Q: The target is a cupin type-2 domain-containing protein: MLINFNEMSARTSPGMNGGTGEMTAKMYMDKKCKIIPCSIHKGGSIGLHTHDTSDDINYVISGIGKAICDGETEELATGVCHVCQKGSGHSIINTGDDDLVLITVVVEQ

The starting design is an 80-residue minibinder: QHVSEDDTLFDRVLRMLERTLKNMRKRGASAADIRIIEDEIATFRAGEGASEAEQERIVNEFPENDAVSILVMKYNPDLI

Modelled complex:
Amino acid sequence: MLINFNEMSARTSPGMNGGTGEMTAKMYMDKKCKIIPCSIHKGGSIGLHTHDTSDDINYVISGIGKAICDGETEELATGVCHVCQKGSGHSIINTGDDDLVLITVVVEQ
Amino acid sequence: QHVSEDDTLFDRVLRMLERTLKNMRKRGASAADIRIIEDEIATFRAGEGASEAEQERIVNEFPENDAVSILVMKYNPDLI
Repeated sequence: MLINFNEMSARTSPGMNGGTGEMTAKMYMDKKCKIIPCSIHKGGSIGLHTHDTSDDINYVISGIGKAICDGETEELATGVCHVCQKGSGHSIINTGDDDLVLITVVVEQ
Repeated sequence: QHVSEDDTLFDRVLRMLERTLKNMRKRGASAADIRIIEDEIATFRAGEGASEAEQERIVNEFPENDAVSILVMKYNPDLI
């Protein structure tokens, strides 16, 4: 199966879950997972929230930032993979001047 | 006779909308914003007994609704 995100329209939204700034994302979804290439723009963040039924896997394509996961700070940079496991809560903050570009996979558990 | 679980994309989008609405209420979203998501949920629920073609139409139109898509991005707790 091939998912060509170049053929999908992106959506830009104010910060998720009470976050700051804006983010732009595309989404593929089926019964097992969501696959979400996204960019958290400069000054942007995703507010603190909990994943009740899923693991949330965030691979950093480019940019710098931090995740706060269950009260612990995790530094984000190219090649880092932040995982928020089912039952955990996290926030994700762009701390750089460029987009924080992620590939996010949300896996139902 | 086999009974298939509701594991279709239609069913998953409906659950996503329902979780978005729950989080909107928890976070104190405006009544106008809540009604936008409630109306989309009503569209999906009306389609639960419909043909696969009608359900596919409903699912394919969902991403084109800008107001709904923005609220899902803002309030869905399981998106990212």

How does it sit?

A: All structures and binding changes here are computed predictions, not observations. The binder's first helix lays L9, V13 and M16 against target M29, while its fourth helix covers target R11. Its tail tucks I80 among target M16, M23, I36 and I46. Each variant is built on the best design so far, the reference, and "position" always means a binder position.

Q: What about M to V at position 16 and L to I at position 79?

A: The methionine rests on target M27 and M29, the leucine on target M16 and I36. This variant is less likely to bind, by the model, and has no reliable pose. Beta-branched side chains may fit these hydrophobic patches poorly.

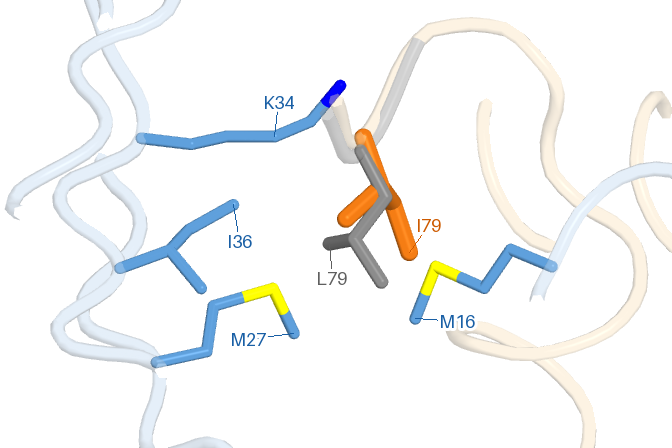
L to I at position 79 near target M16 and I36, with the old side chain gray, the new orange and the target blue. Throughout, dashed lines are the polar contacts of just the one model drawn; only those that persist from model to model count as bonds in the text.

Q: And R to W at position 12 with L to M at position 79?

A: The arginine pairs with target E108 and hydrogen-bonds to target D30's backbone; the leucine meets target M16 and I36. The pair is inferior by the score. No dependable pose emerges to show why.

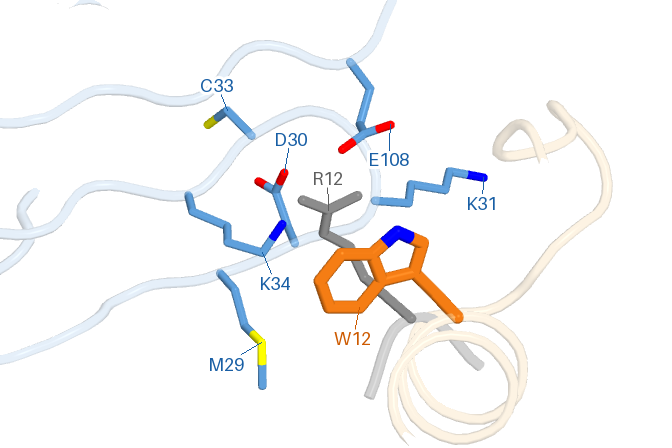
R to W at position 12, near target D30, K31 and E108.

Q: Take L to V at position 9, E to S at 64, D to F at 66 and I to A at 80.

A: Binder L9 touches target M29 and D30, E64 grazes target R11, D66 salt-bridges it, and I80 fills the hydrophobic pocket. By the model, binding is less likely. Placement is uncertain, but losing a charge pair and pocket filling could both matter.

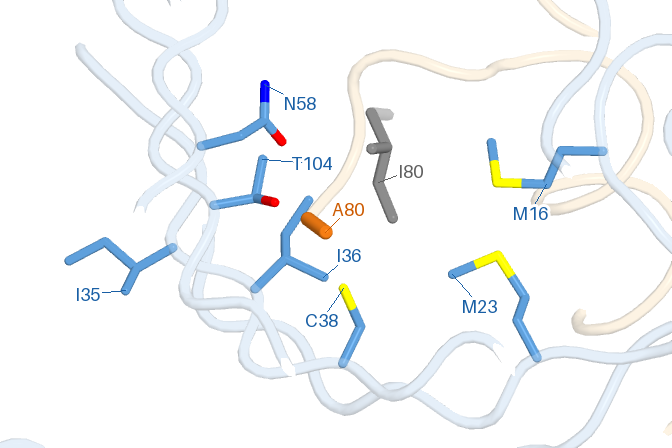
I to A at position 80, overlaid on the reference pose, with target M23, I36 and T104.

Q: What of L to A at position 9 and M to G at position 16?

A: Both originals lean on target M29. The variant is inferior by the score and cannot be placed confidently. Smaller side chains probably sacrifice packing, and glycine may loosen the helix.

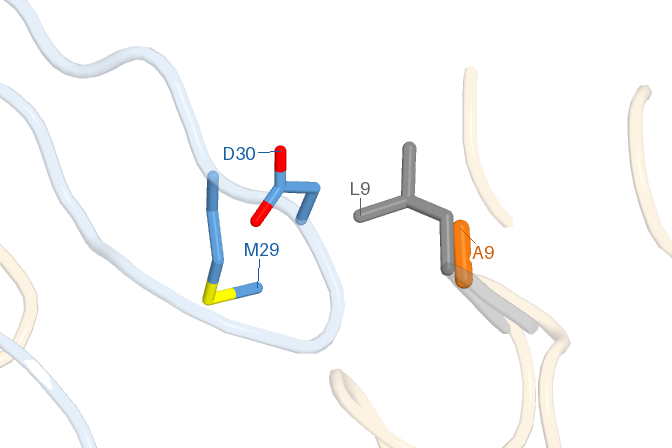
L to A at position 9, overlaid on the reference pose, with target M29 and D30.

Q: Consider R to A at position 19, N to F at 23, R to E at 27 and P to K at 77.

A: Binder R19 pairs with target D52, N23 and R27 hydrogen-bond to target N17, and P77 skims target H49. The model makes this variant less likely to bind. Its pose is unresolved, though lost polar bonds are a plausible cause.

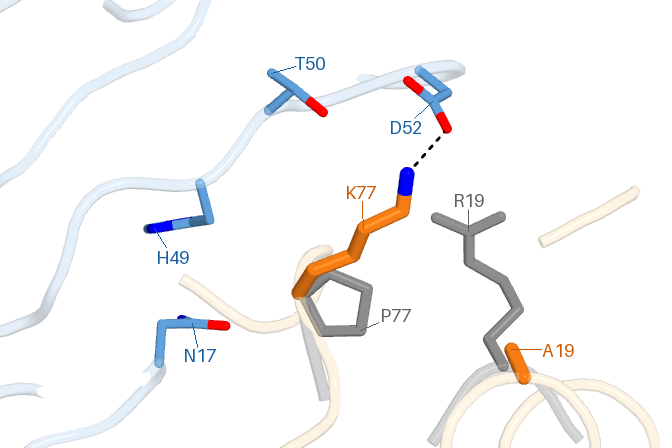
P to K at position 77 and R to A at 19, near target H49 and D52.

Q: How about R to V at position 12 and K to Q at position 74?

A: The arginine pairs with target E108 but lies near positive target K34; the lysine bonds backbone to backbone with target N17. This variant is far superior by the score and becomes the reference. Binder V12 rests on target K31, while Q74 keeps the backbone bond and adds target P14. Removing positive charge near the target's lysines may help, although neither substitution is tested alone.

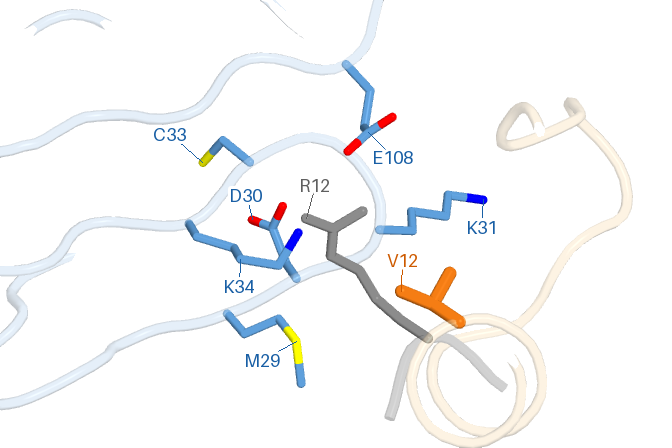
R to V at position 12, near target K31, K34 and E108.

Q: And N to Y at position 65 with N to Q at position 76?

A: These loop residues only brush target R11 and N17, respectively. Binding is far less likely, by the model. Binder Y65 finds no steady partner, Q76 still brushes target N17, and the salt bridge to target D52 disappears. The local contacts do not explain so large a drop.

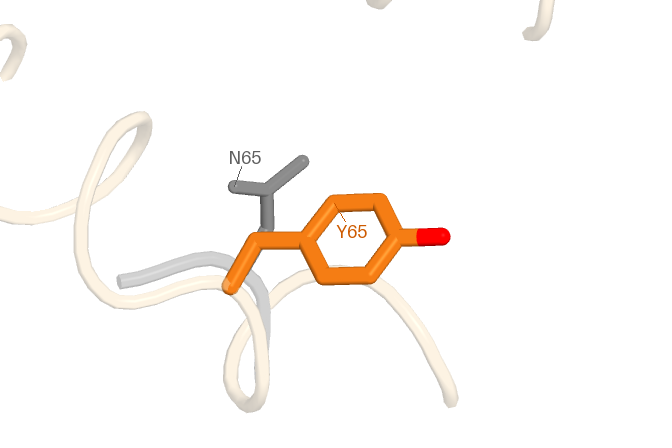
N to Y at position 65, with no target residue close enough to draw.

Q: What about H to P at position 2, Q to R at 74, N to D at 76 and L to M at 79?

A: Binder H2 and N76 hardly reach the target; Q74 meets target P14 and N17, and L79 target M16, K34 and I36. The result is inferior by the score. Binder R74 keeps its predecessor's contacts, and M79 shifts toward target M27. Binder R19 leaves target D52 and approaches target K34, so repulsion may contribute.

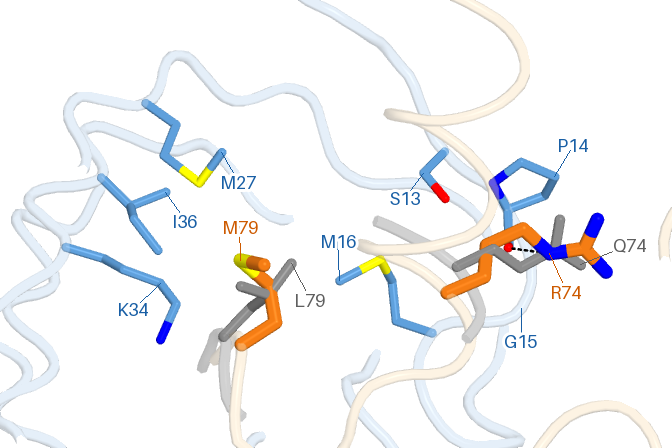
L to M at position 79 and Q to R at 74, near target P14, M27 and K34.

Q: Take S to W at position 69, I to Q at 70, Q to Y at 74 and D to M at 78.

A: Binder S69 lies against target R11 and Q74 against target P14, while I70 and D78 make glancing contacts. By the score this is far inferior, with no trustworthy pose. Tryptophan might crowd the fourth helix against the target's strand.

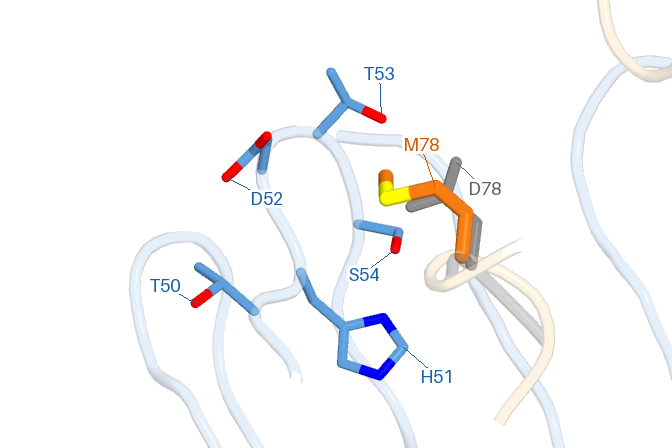
D to M at position 78, near target T50, H51 and D52.

Q: Consider V to L at position 12, R to A at 27, F to I at 62 and Y to R at 75.

A: Binder V12 contacts target K31 and R27 target N17; F62 and Y75 graze target M29 and N17. The variant is much less likely to bind, by the model. Without a settled pose, the cause stays open.

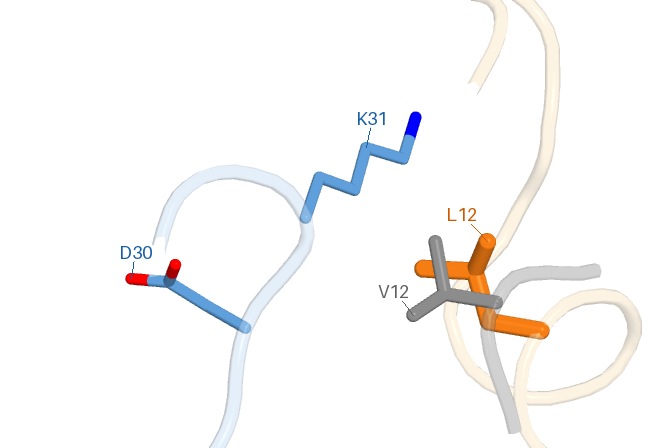
V to L at position 12, near target D30 and K31.

Q: What of L to Q at position 9, D to T at 66, L to K at 79 and I to M at 80?

A: Binder L9 covers target M29, D66 pairs with target R11, and both tail residues meet target I36. The score rates this far inferior. Its placement is unclear, but polar replacements on hydrophobic patches and a lost salt bridge are likely costs.

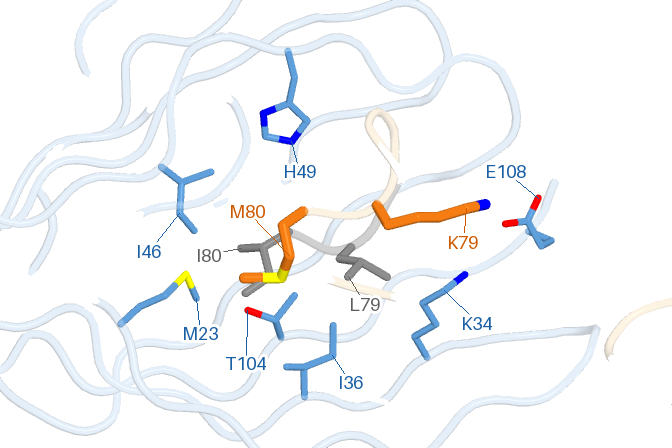
I to M at position 80 and L to K at 79, near target K34, I36 and I46.

Q: And H to Y at position 2, M to V at 73, D to Y at 78 and I to S at 80?

A: Binder H2 and D78 touch lightly, M73 spans target R11, S13, M16 and A25, and I80 occupies the pocket. Binding becomes far less likely, by the model, and no pose is convincing. Small, polar serine probably suits that pocket poorly.

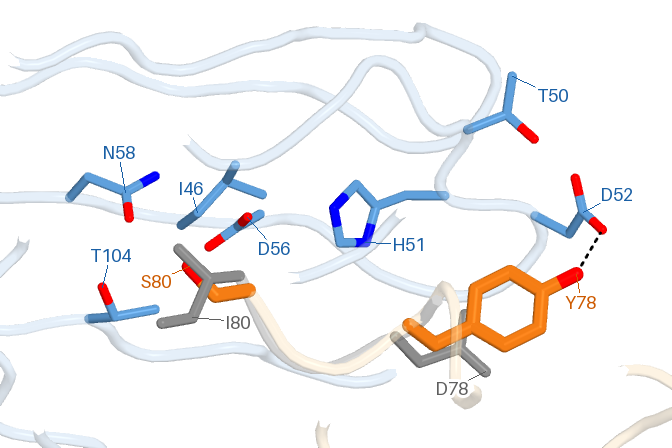
I to S at position 80 and D to Y at 78, near target I46, D52 and T104.

Q: How about M to W at position 16, R to N at 27, I to S at 70 and D to K at 78?

A: Binder M16 sits on target M29 and R27 on target N17; I70 and D78 skim the surface. This combination is far inferior by the score. Tryptophan may be too bulky, but there is no reliable pose to check.

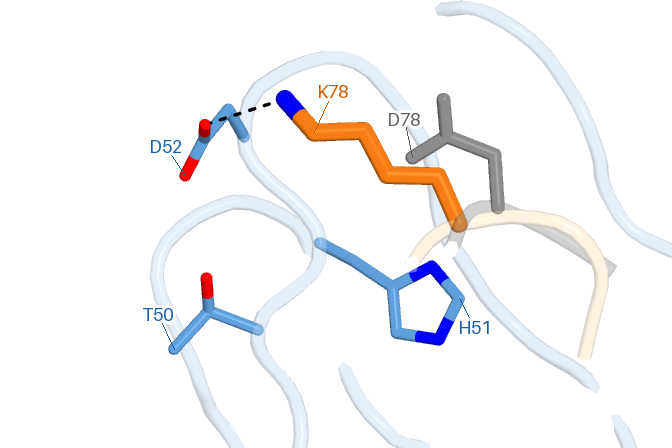
D to K at position 78, near target T50, H51 and D52.

Q: Take R to W at position 27 and Y to F at position 75.

A: The arginine presses on target N17, which the tyrosine only brushes. By the model, the variant is less likely to bind. Binder W27 retains that contact, F75 has no steady one, and M73 loses target M16. This loop of the target may prefer polar neighbors.

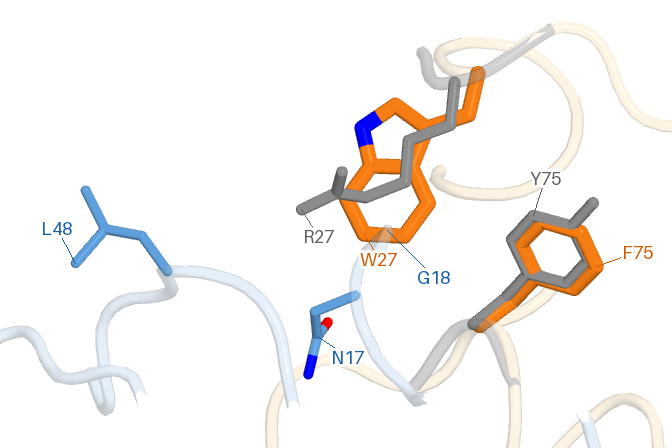
R to W at position 27 and Y to F at 75, near target N17, G18 and L48.

Q: Consider N to A at position 60, P to K at 63, D to Q at 78 and L to M at 79.

A: Binder N60 has no steady contact, P63's backbone bonds to target R11, D78 grazes target D52, and L79 meets target M16, K34 and I36. This variant is far more likely to bind, by the model, and becomes the reference. Binder Q78 hydrogen-bonds to the backbone of target T50 and D52, M79 lies on target M27 and K34, and K63 keeps the backbone bond. Replacing an acid beside target D52 with a neutral hydrogen-bond donor plausibly helps, though its share is not isolated.

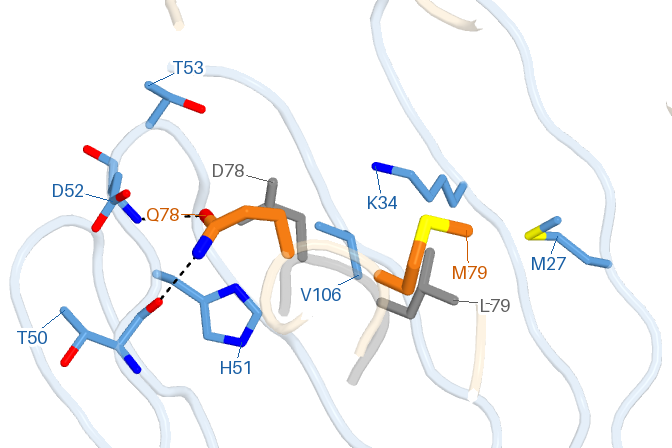
L to M at position 79 and D to Q at 78, near target M27, K34, T50 and D52.

Q: What about D to G at position 7, V to A at 13, S to P at 69 and P to L at 77?

A: Binder D7's backbone bonds to target K31, V13 grazes target M29, S69 bonds to target R11, and P77 touches target H49. By the score the variant is far inferior, and its pose is undetermined. Proline may disrupt the fourth helix.

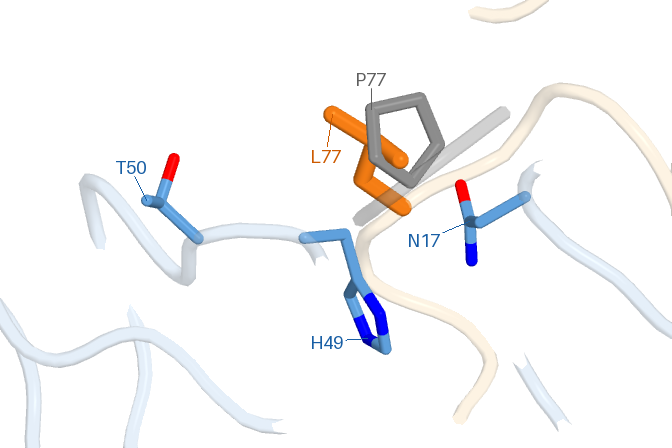
P to L at position 77, near target N17, H49 and T50.

Q: And H to A at position 2, S to A at 69, V to L at 72 and N to D at 76?

A: Binder S69 hydrogen-bonds to target R11; the others touch little or nothing. This variant is superior by the score and becomes the reference. Binder A2 meets target T53, A69 still rests on target R11, and Q78 adds a backbone bond to target K34. Alanine and leucine may stabilize the fourth helix, offsetting the lost hydrogen bond.

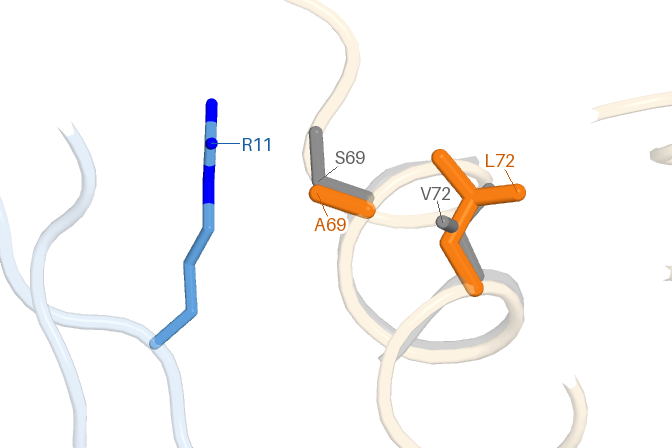
S to A at position 69 and V to L at 72, with target R11.

Q: Which design is best overall?

A: That reference, far superior to the start by the score and with a confidently predicted interface: QAVSEDDTLFDVVLRMLERTLKNMRKRGASAADIRIIEDEIATFRAGEGASEAEQERIVAEFKENDAVAILLMQYDPQMI

It carries forward binder A2, V12, A60, K63, A69, L72, Q74, D76, Q78 and M79.

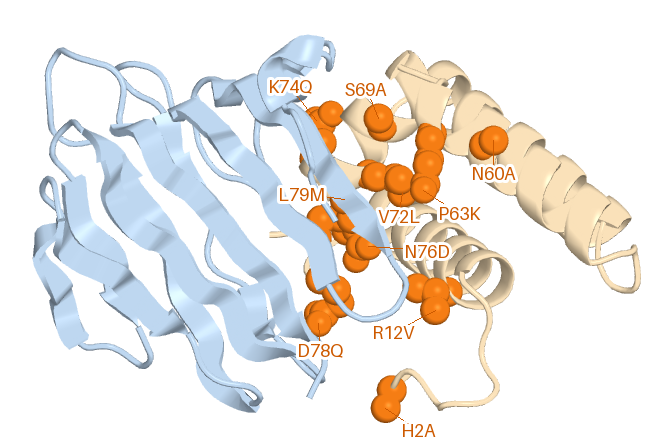
The final complex, with the target pale blue, the binder pale orange and side chains changed from the start as orange spheres.

Q: What does this target want from a binder?

A: The predictions favor hydrophobic side chains at positions 9 and 16 over target M29, methionines at 73 and 79, and isoleucine at 80 in the pocket. Around these they favor an acid at position 66 for target R11, arginine at 27 by target N17, valine at 12, a small residue at 69, and glutamines at 74 and 78. They disfavor shrinking the hydrophobic anchors or making them polar, placing like charges near target K34 or D52, and putting tryptophan or proline at position 69. Since the substitutions come in groups, each single-position preference remains an inference.